# A nanobody against a Mesorhizobium acyl carrier protein

The surface this nanobody covered on the acyl carrier protein from Mesorhizobium was mostly helical, with a neighbouring loop. Hydrophobic side chains lay exposed there beside small polar residues and acidic glutamates. All structures here were computed, and every verdict on binding came from a prediction about the interface, never from an experiment.

Target sequence: MVKHNRGYDFALTAPLELKRIFQTGRLGQMINRIRALFARNEALSFNIETLSDHDNLYDAGMTSFASVQIMLAIEEEFDTEFPEEMLTRRTFASLANIAEAVSKLAKQAV

Starting nanobody: QVQLQESGGGLVQAGGSLRLSCAASGGTSSIWSMAWFRQAPGKAREFAAGIISPFDATDYEDSVKGRFTISRDNAKNTMYLQMNSLKPEDTAVYYCAASYRRDSRGLYRADAMDYWGKGTQVTVSS

Backbone model:
Amino acid sequence: MVKHNRGYDFALTAPLELKRIFQTGRLGQMINRIRALFARNEALSFNIETLSDHDNLYDAGMTSFASVQIMLAIEEEFDTEFPEEMLTRRTFASLANIAEAVSKLAKQAV
Amino acid sequence: QVQLQESGGGLVQAGGSLRLSCAASGGTSSIWSMAWFRQAPGKAREFAAGIISPFDATDYEDSVKGRFTISRDNAKNTMYLQMNSLKPEDTAVYYCAASYRRDSRGLYRADAMDYWGKGTQVTVSS
Repeated sequence: MVKHNRGYDFALTAPLELKRIFQTGRLGQMINRIRALFARNEALSFNIETLSDHDNLYDAGMTSFASVQIMLAIEEEFDTEFPEEMLTRRTFASLANIAEAVSKLAKQAV
Repeated sequence: QVQLQESGGGLVQAGGSLRLSCAASGGTSSIWSMAWFRQAPGKAREFAAGIISPFDATDYEDSVKGRFTISRDNAKNTMYLQMNSLKPEDTAVYYCAASYRRDSRGLYRADAMDYWGKGTQVTVSS
């Protein structure tokens, strides 16, 4: 009886769908933790709570020096280290971009 | 063993300009940050300007902002300090320093620097 092919198809699809859902929720949790790091940084000239996840941080006033400070705070928070090739303005241009980069490092650190 | 060698110091009238250079040699790939410190007679070495490798992030002591510009040429392993609108208060021995420490707070602290040049004298006359 091949009636259970739907079970196999669902199981193959379900792990992929669960993985997508898990990664989306994980990115949201990462973004929230990253927002907290910005909120604690008293040297920033802007309030992170006024920005969406996709708003450009440099347009909001983030400097290159603030980028280093945020980068180091993220490394401490997530117990990771950015490789040199990720240390770009594009990577740090938005909360979403930063969270995506951190997500990639978490996979490699395993 | 990173070695740092300053050049470009000298005597200049107030309002003038100088460009200091700091050539780095040895295992320079481990350098996280480089900075210029200065020491006036009878005073401690004090931070003047610094650059952190990621983002070429720069910072300056308040009294030199807008007058001094730090830069780096990675192909030559050389850091520069362009000093404009010089004042007699800028008279000091200027030291190049470098650190391999992965942090931003150490940039301002002489005791956080791992490598030092011998210094170059800058004298600004009235």

Residues are numbered sequentially along each chain, with no antibody numbering scheme. At the start, the binder's W32 in CDR1 lay against the target's M71 and L72. CDR2 covered the target's surface around F65, V68 and L87, while CDR3 reached E75 and E81. Each step applied one or more swaps to the running best, initially the starting nanobody.

## Step 1: A57->G

The binder's A57, in CDR2, rested against the target's S64 and F65. Replacing it with glycine was predicted to diminish binding greatly.

G57 only grazed S64 and lost F65, although the binder's Y108 now leaned on that ring. Removing the methyl group probably left a gap and loosened the loop.

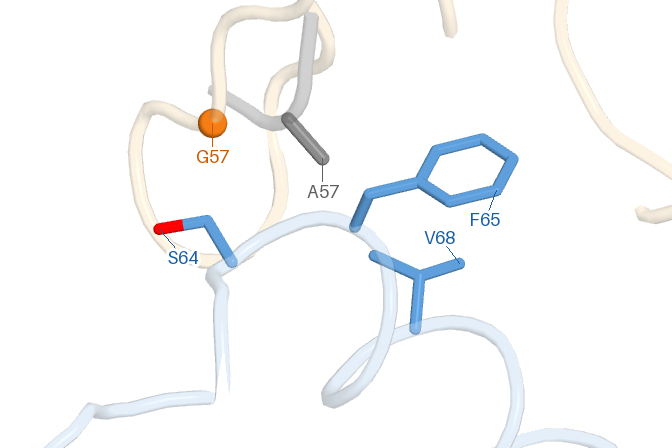
A57->G near the target's S64, F65 and V68, with the old side chain gray, the new one orange and target residues blue. Dashes in these pictures mark polar contacts in a single prediction; the discussion ignores those that don't recur across predictions.

## Step 2: R102->N + Y108->M

In CDR3, R102 formed salt bridges with the target's E75 and E81, while Y108 brushed its F65. The double swap underperformed badly in silico.

N102 merely skimmed the target's L72, and M108 settled against F65. The binder's R101 picked up E75 and E81 and its L107 met L72, but its F55 lost S64. A short, neutral asparagine cannot make salt bridges, a plausible cause, though neither swap was tested alone.

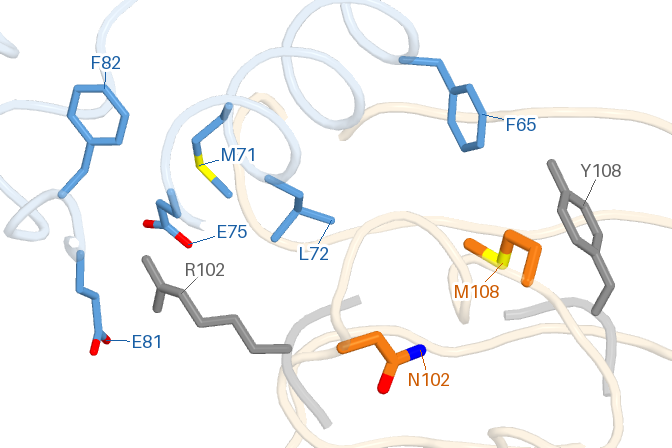
R102->N + Y108->M with the target's F65, L72, E75 and E81.

## Step 3: R102->K + S104->G

Here the salt-bridging R102 changed together with S104, a CDR3 residue in faint contact with the target's F65, V68, Q69 and L72. The variant was predicted to bind far more weakly.

Both new residues just brushed L72. The binder's R101 took over the glutamates, while its F55 lost S64 and its A57 lost F65. Lysine kept the charge but may have lacked arginine's reach and broad hydrogen-bonding tip; the glycine could also have contributed.

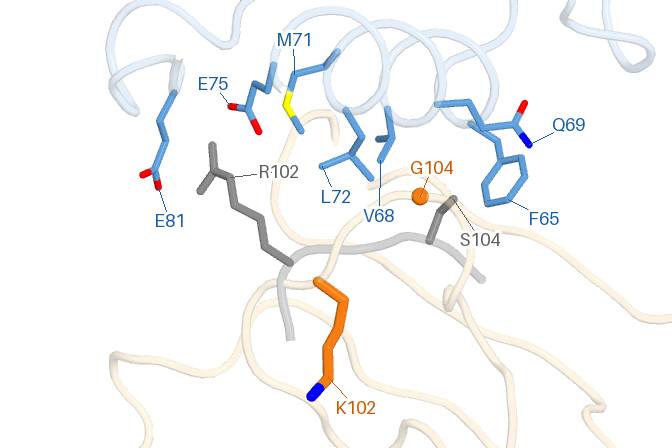
R102->K + S104->G with the target's Q69, L72, E75 and E81.

## Step 4: I52->P + P54->L

In CDR2, I52 lay against the target's F65 and V68, and P54 against its L87. Changing both was predicted to diminish binding severely.

The variant could not be placed reliably on the target, so its contacts were unknown. Proline restricts the backbone, and adding one while removing another may have reshaped the loop.

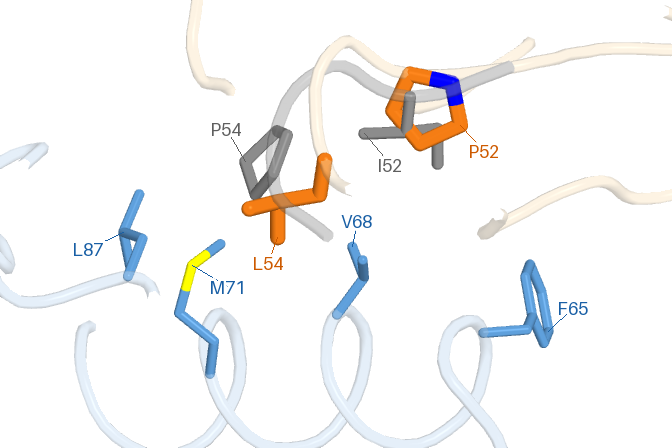
I52->P + P54->L beside the target's F65, V68, M71 and L87.

## Step 5: P54->K + T58->S

The binder's P54 sat on the target's L87, and T58, also in CDR2, only grazed F65. This pair fell far short of the running best in silico.

No trustworthy binding arrangement emerged. Losing the proline's rigidity may have mattered, but its effect could not be separated from that of the serine.

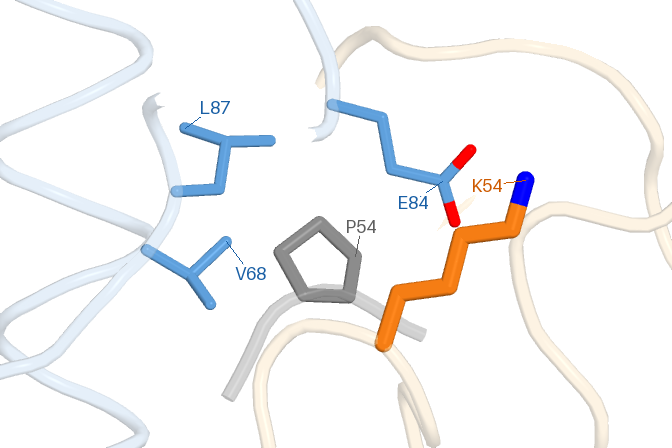
P54->K, laid onto the earlier design's pose, near the target's V68, E84 and L87.

## Step 6: F55->Y

F55 in CDR2 nestled among the target's S64, S67, V68, L87, T88 and F92. With tyrosine there, the nanobody was predicted to bind much more weakly.

Its position on the target became uncertain. Tyrosine adds only a hydroxyl, so this pocket probably lacked either the room or a suitable hydrogen-bond partner for it.

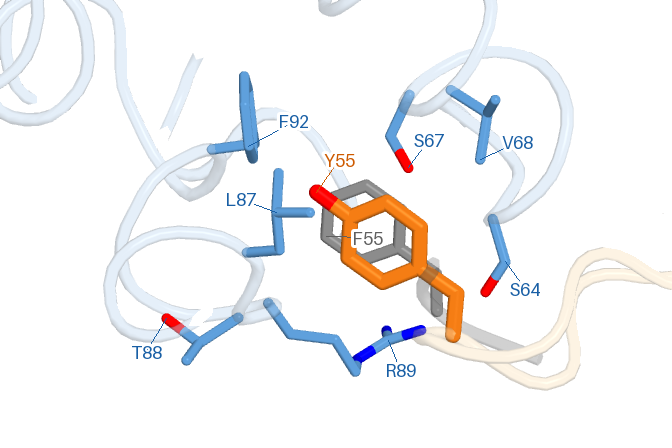
F55->Y among the target's S64, S67, V68, L87, T88 and F92.

## Step 7: T58->V + R102->Y

The binder's T58 lightly touched the target's F65, whereas R102 paired with E75 and E81. In silico, the combination underperformed by a wide margin.

There was no dependable pose to inspect. Valine is close to threonine in shape, so the lost positive charge was the likelier, though unproven, cause.

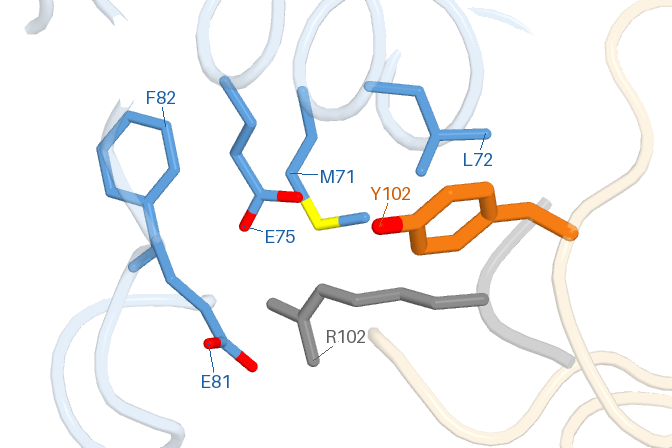
R102->Y near the target's L72, E75, E81 and F82.

## Step 8: S104->Y

The binder's small S104 made only glancing contact with the target's F65, V68, Q69 and L72. Tyrosine in its place was predicted to boost binding, and this variant became the running best.

Y104 lay firmly against F65 and Q69. Its ring apparently filled space that serine had left open, offering a flat face suited to both an aromatic neighbour and a glutamine side chain.

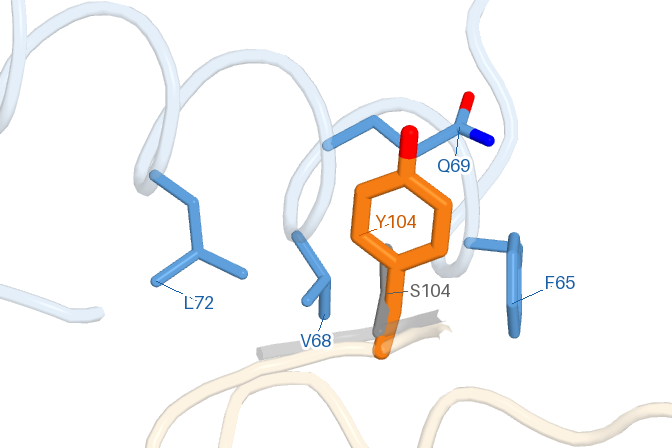
S104->Y with the target's F65, V68, Q69 and L72.

## Step 9: I52->G + G106->V

The binder's I52 covered the target's F65 and V68, while G106 in CDR3 had no lasting target contact. The resulting design was predicted to bind far more weakly than the running best, which carried Y104.

No convincing complex was obtained. Glycine removed the hydrophobic side chain at 52, and valine may have strained the CDR3 backbone; either could have been responsible.

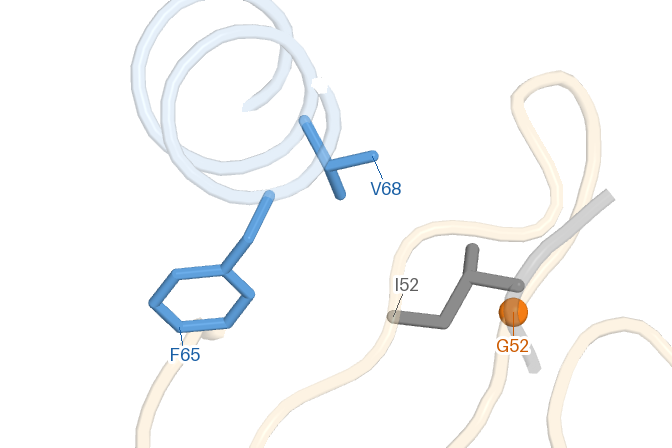
I52->G beside the target's F65 and V68.

## Step 10: R102->F + L107->M

In the running best, R102 bridged to the target's E75 and E81 and also hydrogen-bonded to the backbone of its F82. L107, in CDR3, skimmed F65. Swapping both was predicted to diminish binding sharply.

The pose was again unresolved. Phenylalanine offers neither a charge nor a side-chain hydrogen-bond donor, a likely mismatch for this acidic spot, although the methionine's share remained unknown.

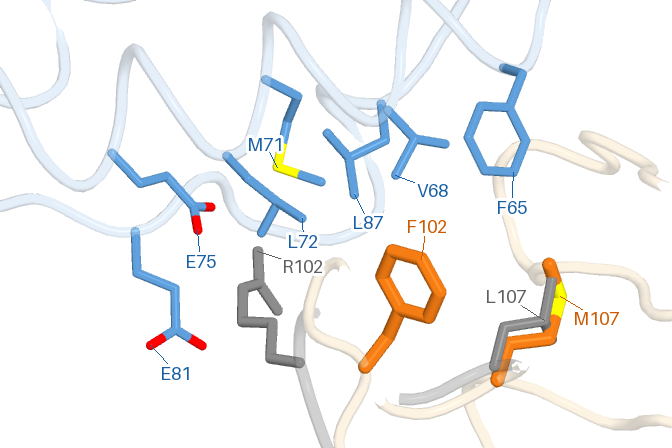
R102->F + L107->M, laid onto the earlier design's pose, with the target's F65, L72, E75 and E81.

## Step 11: I52->V

This swap trimmed one carbon from the binder's I52, which spanned the target's F65 and V68. The variant underperformed heavily in silico.

V52 kept V68 but no longer reached F65. Being hydrophobic and branched was evidently not enough; the position seemed to need isoleucine's full length.

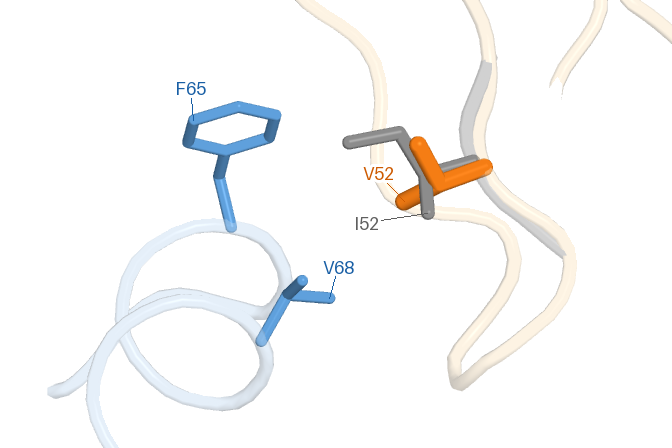
I52->V next to the target's F65 and V68.

## Step 12: A57->V

The binder's A57, tucked against the target's S64 and F65, was enlarged to valine. Binding was predicted to be much weaker.

V57 kept both contacts, and the binder's W32 gained V68. However, its I52 lost F65 and V68, and its F55 lost a backbone hydrogen bond to S64 present in the running best. The extra bulk probably wedged CDR2 away. Together with step 1, this suggested a space sized for a methyl group.

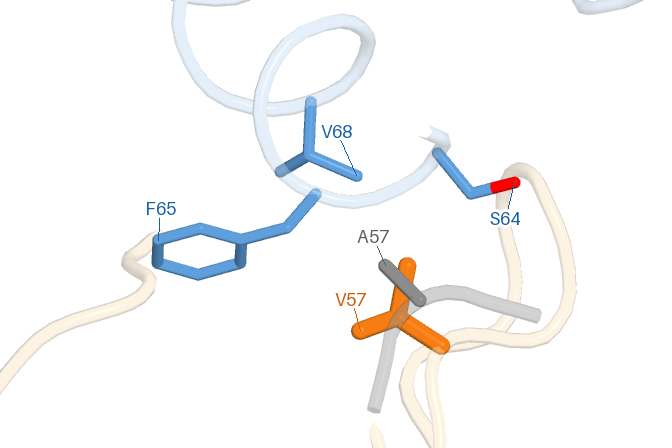
A57->V against the target's S64, F65 and V68.

## Step 13: T58->I

The binder's T58 had only a marginal contact with the target's F65. Isoleucine there left predicted binding essentially unchanged, and the running best kept its threonine.

I58 was just as peripheral, and the binder's D59 lost its contact with F65. A larger hydrophobic side chain presumably had little target surface within reach to bury.

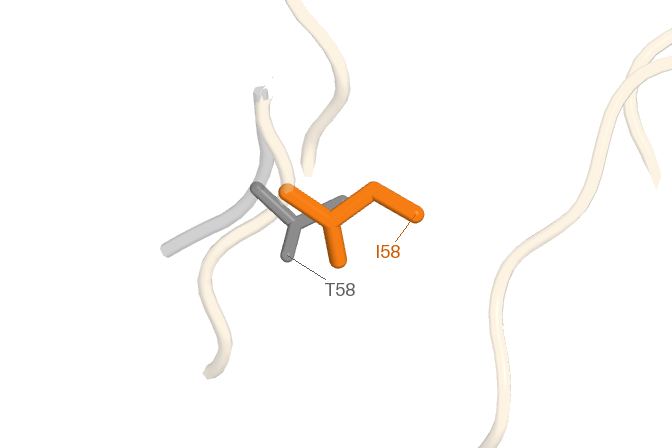
T58->I, with no target residue close enough to be drawn.

## Step 14: F55->Y

This swap returned, now alongside Y104. The binder's F55 filled the pocket formed by the target's S64, S67, V68, L87, T88 and F92, with its backbone hydrogen-bonded to S64. Tyrosine was predicted to diminish binding greatly.

This time the contacts could be read. Y55 retained S67, V68, T88 and F92 but lost L87 and S64, hydrogen bond included, while the binder's L107 gained F65. The hydroxyl likely kept the ring from seating properly.

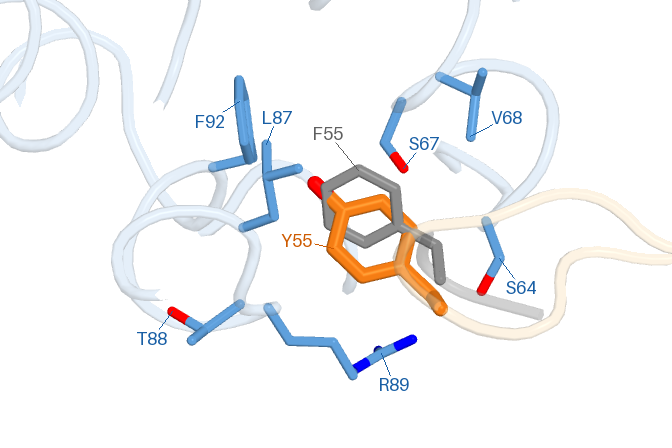
F55->Y amid the target's S64, S67, V68, L87, T88 and F92.

## Step 15: F55->V

The same pocket-filling F55 was next exchanged for a smaller hydrophobic residue. Valine underperformed drastically in silico.

V55 touched only the target's S64, without the hydrogen bond, and the binder's D59 lost F65. The pocket was probably left largely empty. With tyrosine also disfavored, it appeared to call for phenylalanine's particular size and nonpolar edge.

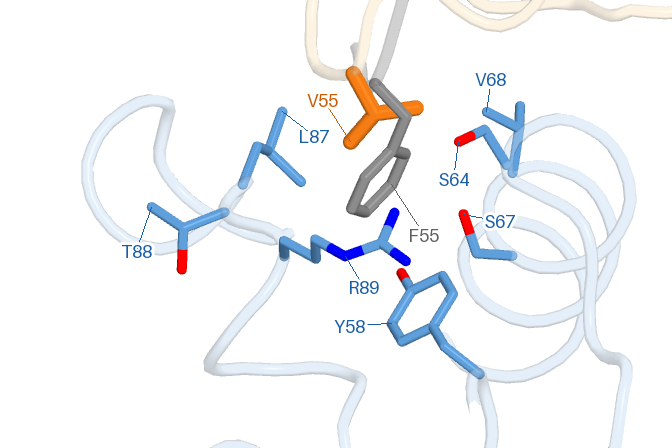
V55 from the F55->V swap near the target's S64, S67, V68, L87 and T88.

## Step 16: Y104->L

The binder's Y104 rested on the target's F65 and Q69. The leucine variant was predicted to bind more weakly.

L104 nevertheless reached F65, V68, Q69 and L72, so the breadth of contact did not explain the result. A flat aromatic ring may simply have suited this surface better than a branched aliphatic chain.

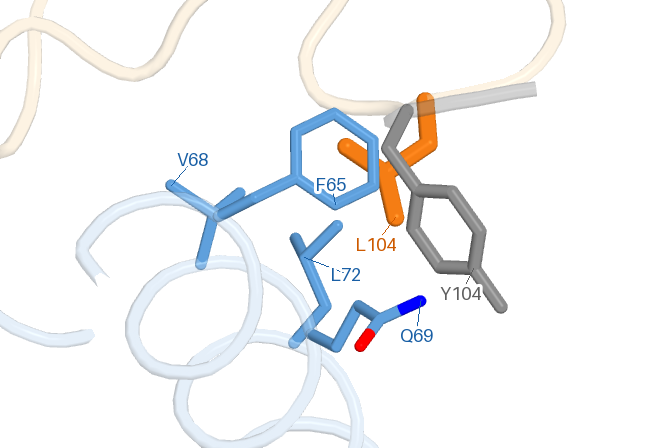
Y104->L with the target's F65, V68, Q69 and L72.

## Step 17: R102->N + Y108->L

The binder's R102 held the target's E75, E81 and F82 backbone, while Y108 grazed F65. Together, these swaps were predicted to diminish binding markedly.

N102 only brushed L72, and L108 lay against F65. The binder's R101 bridged to E75, its W32 gained V68 and its P54 gained M71, but its F55 lost S64 and its A57 lost F65. As in steps 2 and 3, R101 seemed unable to compensate, and the rearrangement extended into CDR2.

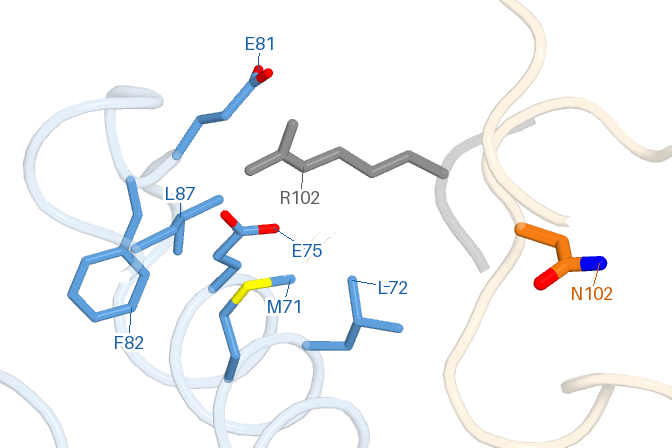
R102->N near the target's L72, E75, E81 and F82.

## Step 18: S53->K + Y104->W

S53 in CDR2 had no persistent target contact, and Y104 lay against the target's F65 and Q69. The pair outperformed the running best in silico, and both swaps were carried forward.

W104 kept F65 and Q69 and extended to L72, while the binder's L107 closed onto F65. K53 just reached the target's E84. The larger ring may have buried more hydrophobic surface, and the lysine may have added some charge attraction, but neither was tested separately.

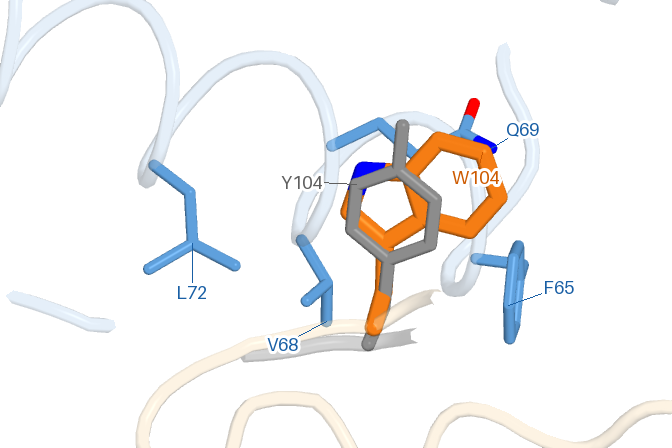
Y104->W with the target's F65, V68, Q69 and L72.

## Step 19: P54->R

The binder's P54 still sat against the target's L87, now with K53 beside it in CDR2. Arginine at 54 was predicted to diminish binding.

R54 kept L87 and added contact with E84, though without a salt bridge, and the binder's R102 lost its hydrogen bond to the F82 backbone. Proline's shaping of the loop may have been worth more than the added contact, consistent with steps 4 and 5.

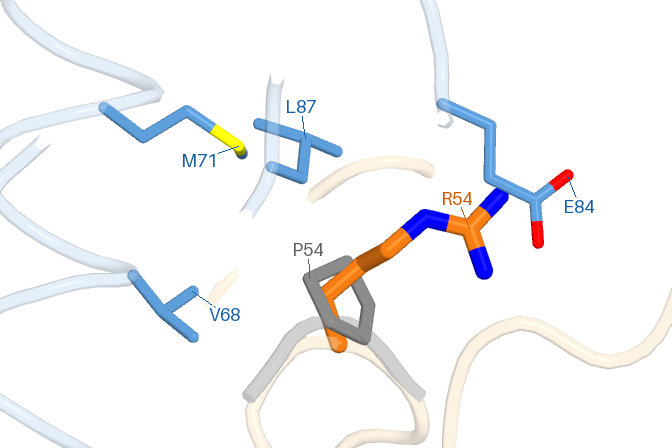
P54->R near the target's V68, M71, E84 and L87.

## The resulting design

The overall best came from step 18 and differed from the start by S53->K + S104->W. It was predicted to bind far more tightly than the starting nanobody, and its interface was modelled with confidence.

Final sequence: QVQLQESGGGLVQAGGSLRLSCAASGGTSSIWSMAWFRQAPGKAREFAAGIIKPFDATDYEDSVKGRFTISRDNAKNTMYLQMNSLKPEDTAVYYCAASYRRDWRGLYRADAMDYWGKGTQVTVSS

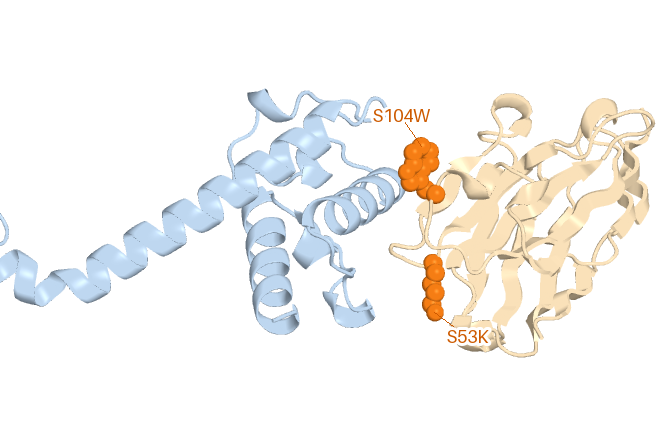
The whole final complex, with the target pale blue, the binder pale orange and the side chains that differ from the start as orange spheres.

## What this target wants from a binder

The predictions favored a closely fitted CDR2: phenylalanine at 55 in the pocket between the target's V68, L87 and F92, isoleucine at 52 across F65 and V68, alanine at 57 against S64 and F65, and proline at 54 on L87. They argued against adding a hydroxyl at 55, shrinking 52 or 55, replacing the proline, or resizing 57 in either direction. Position 58 tolerated isoleucine without benefit.

In CDR3, they favored arginine at 102, facing the target's E75, E81 and F82 backbone. Every replacement, even lysine, belonged to a much poorer design, although each came with a second swap. Position 104 offered room for improvement, with a large aromatic ring over the target's F65 and Q69 preferred to serine or leucine. Tryptophan there, paired with lysine at 53 near the target's E84, did best.

Around these positions, the binder's D59, L107 and Y108 helped enclose the target's F65, and its W32 covered M71 and L72. D59 and W32 were never swapped, so their importance remained untested.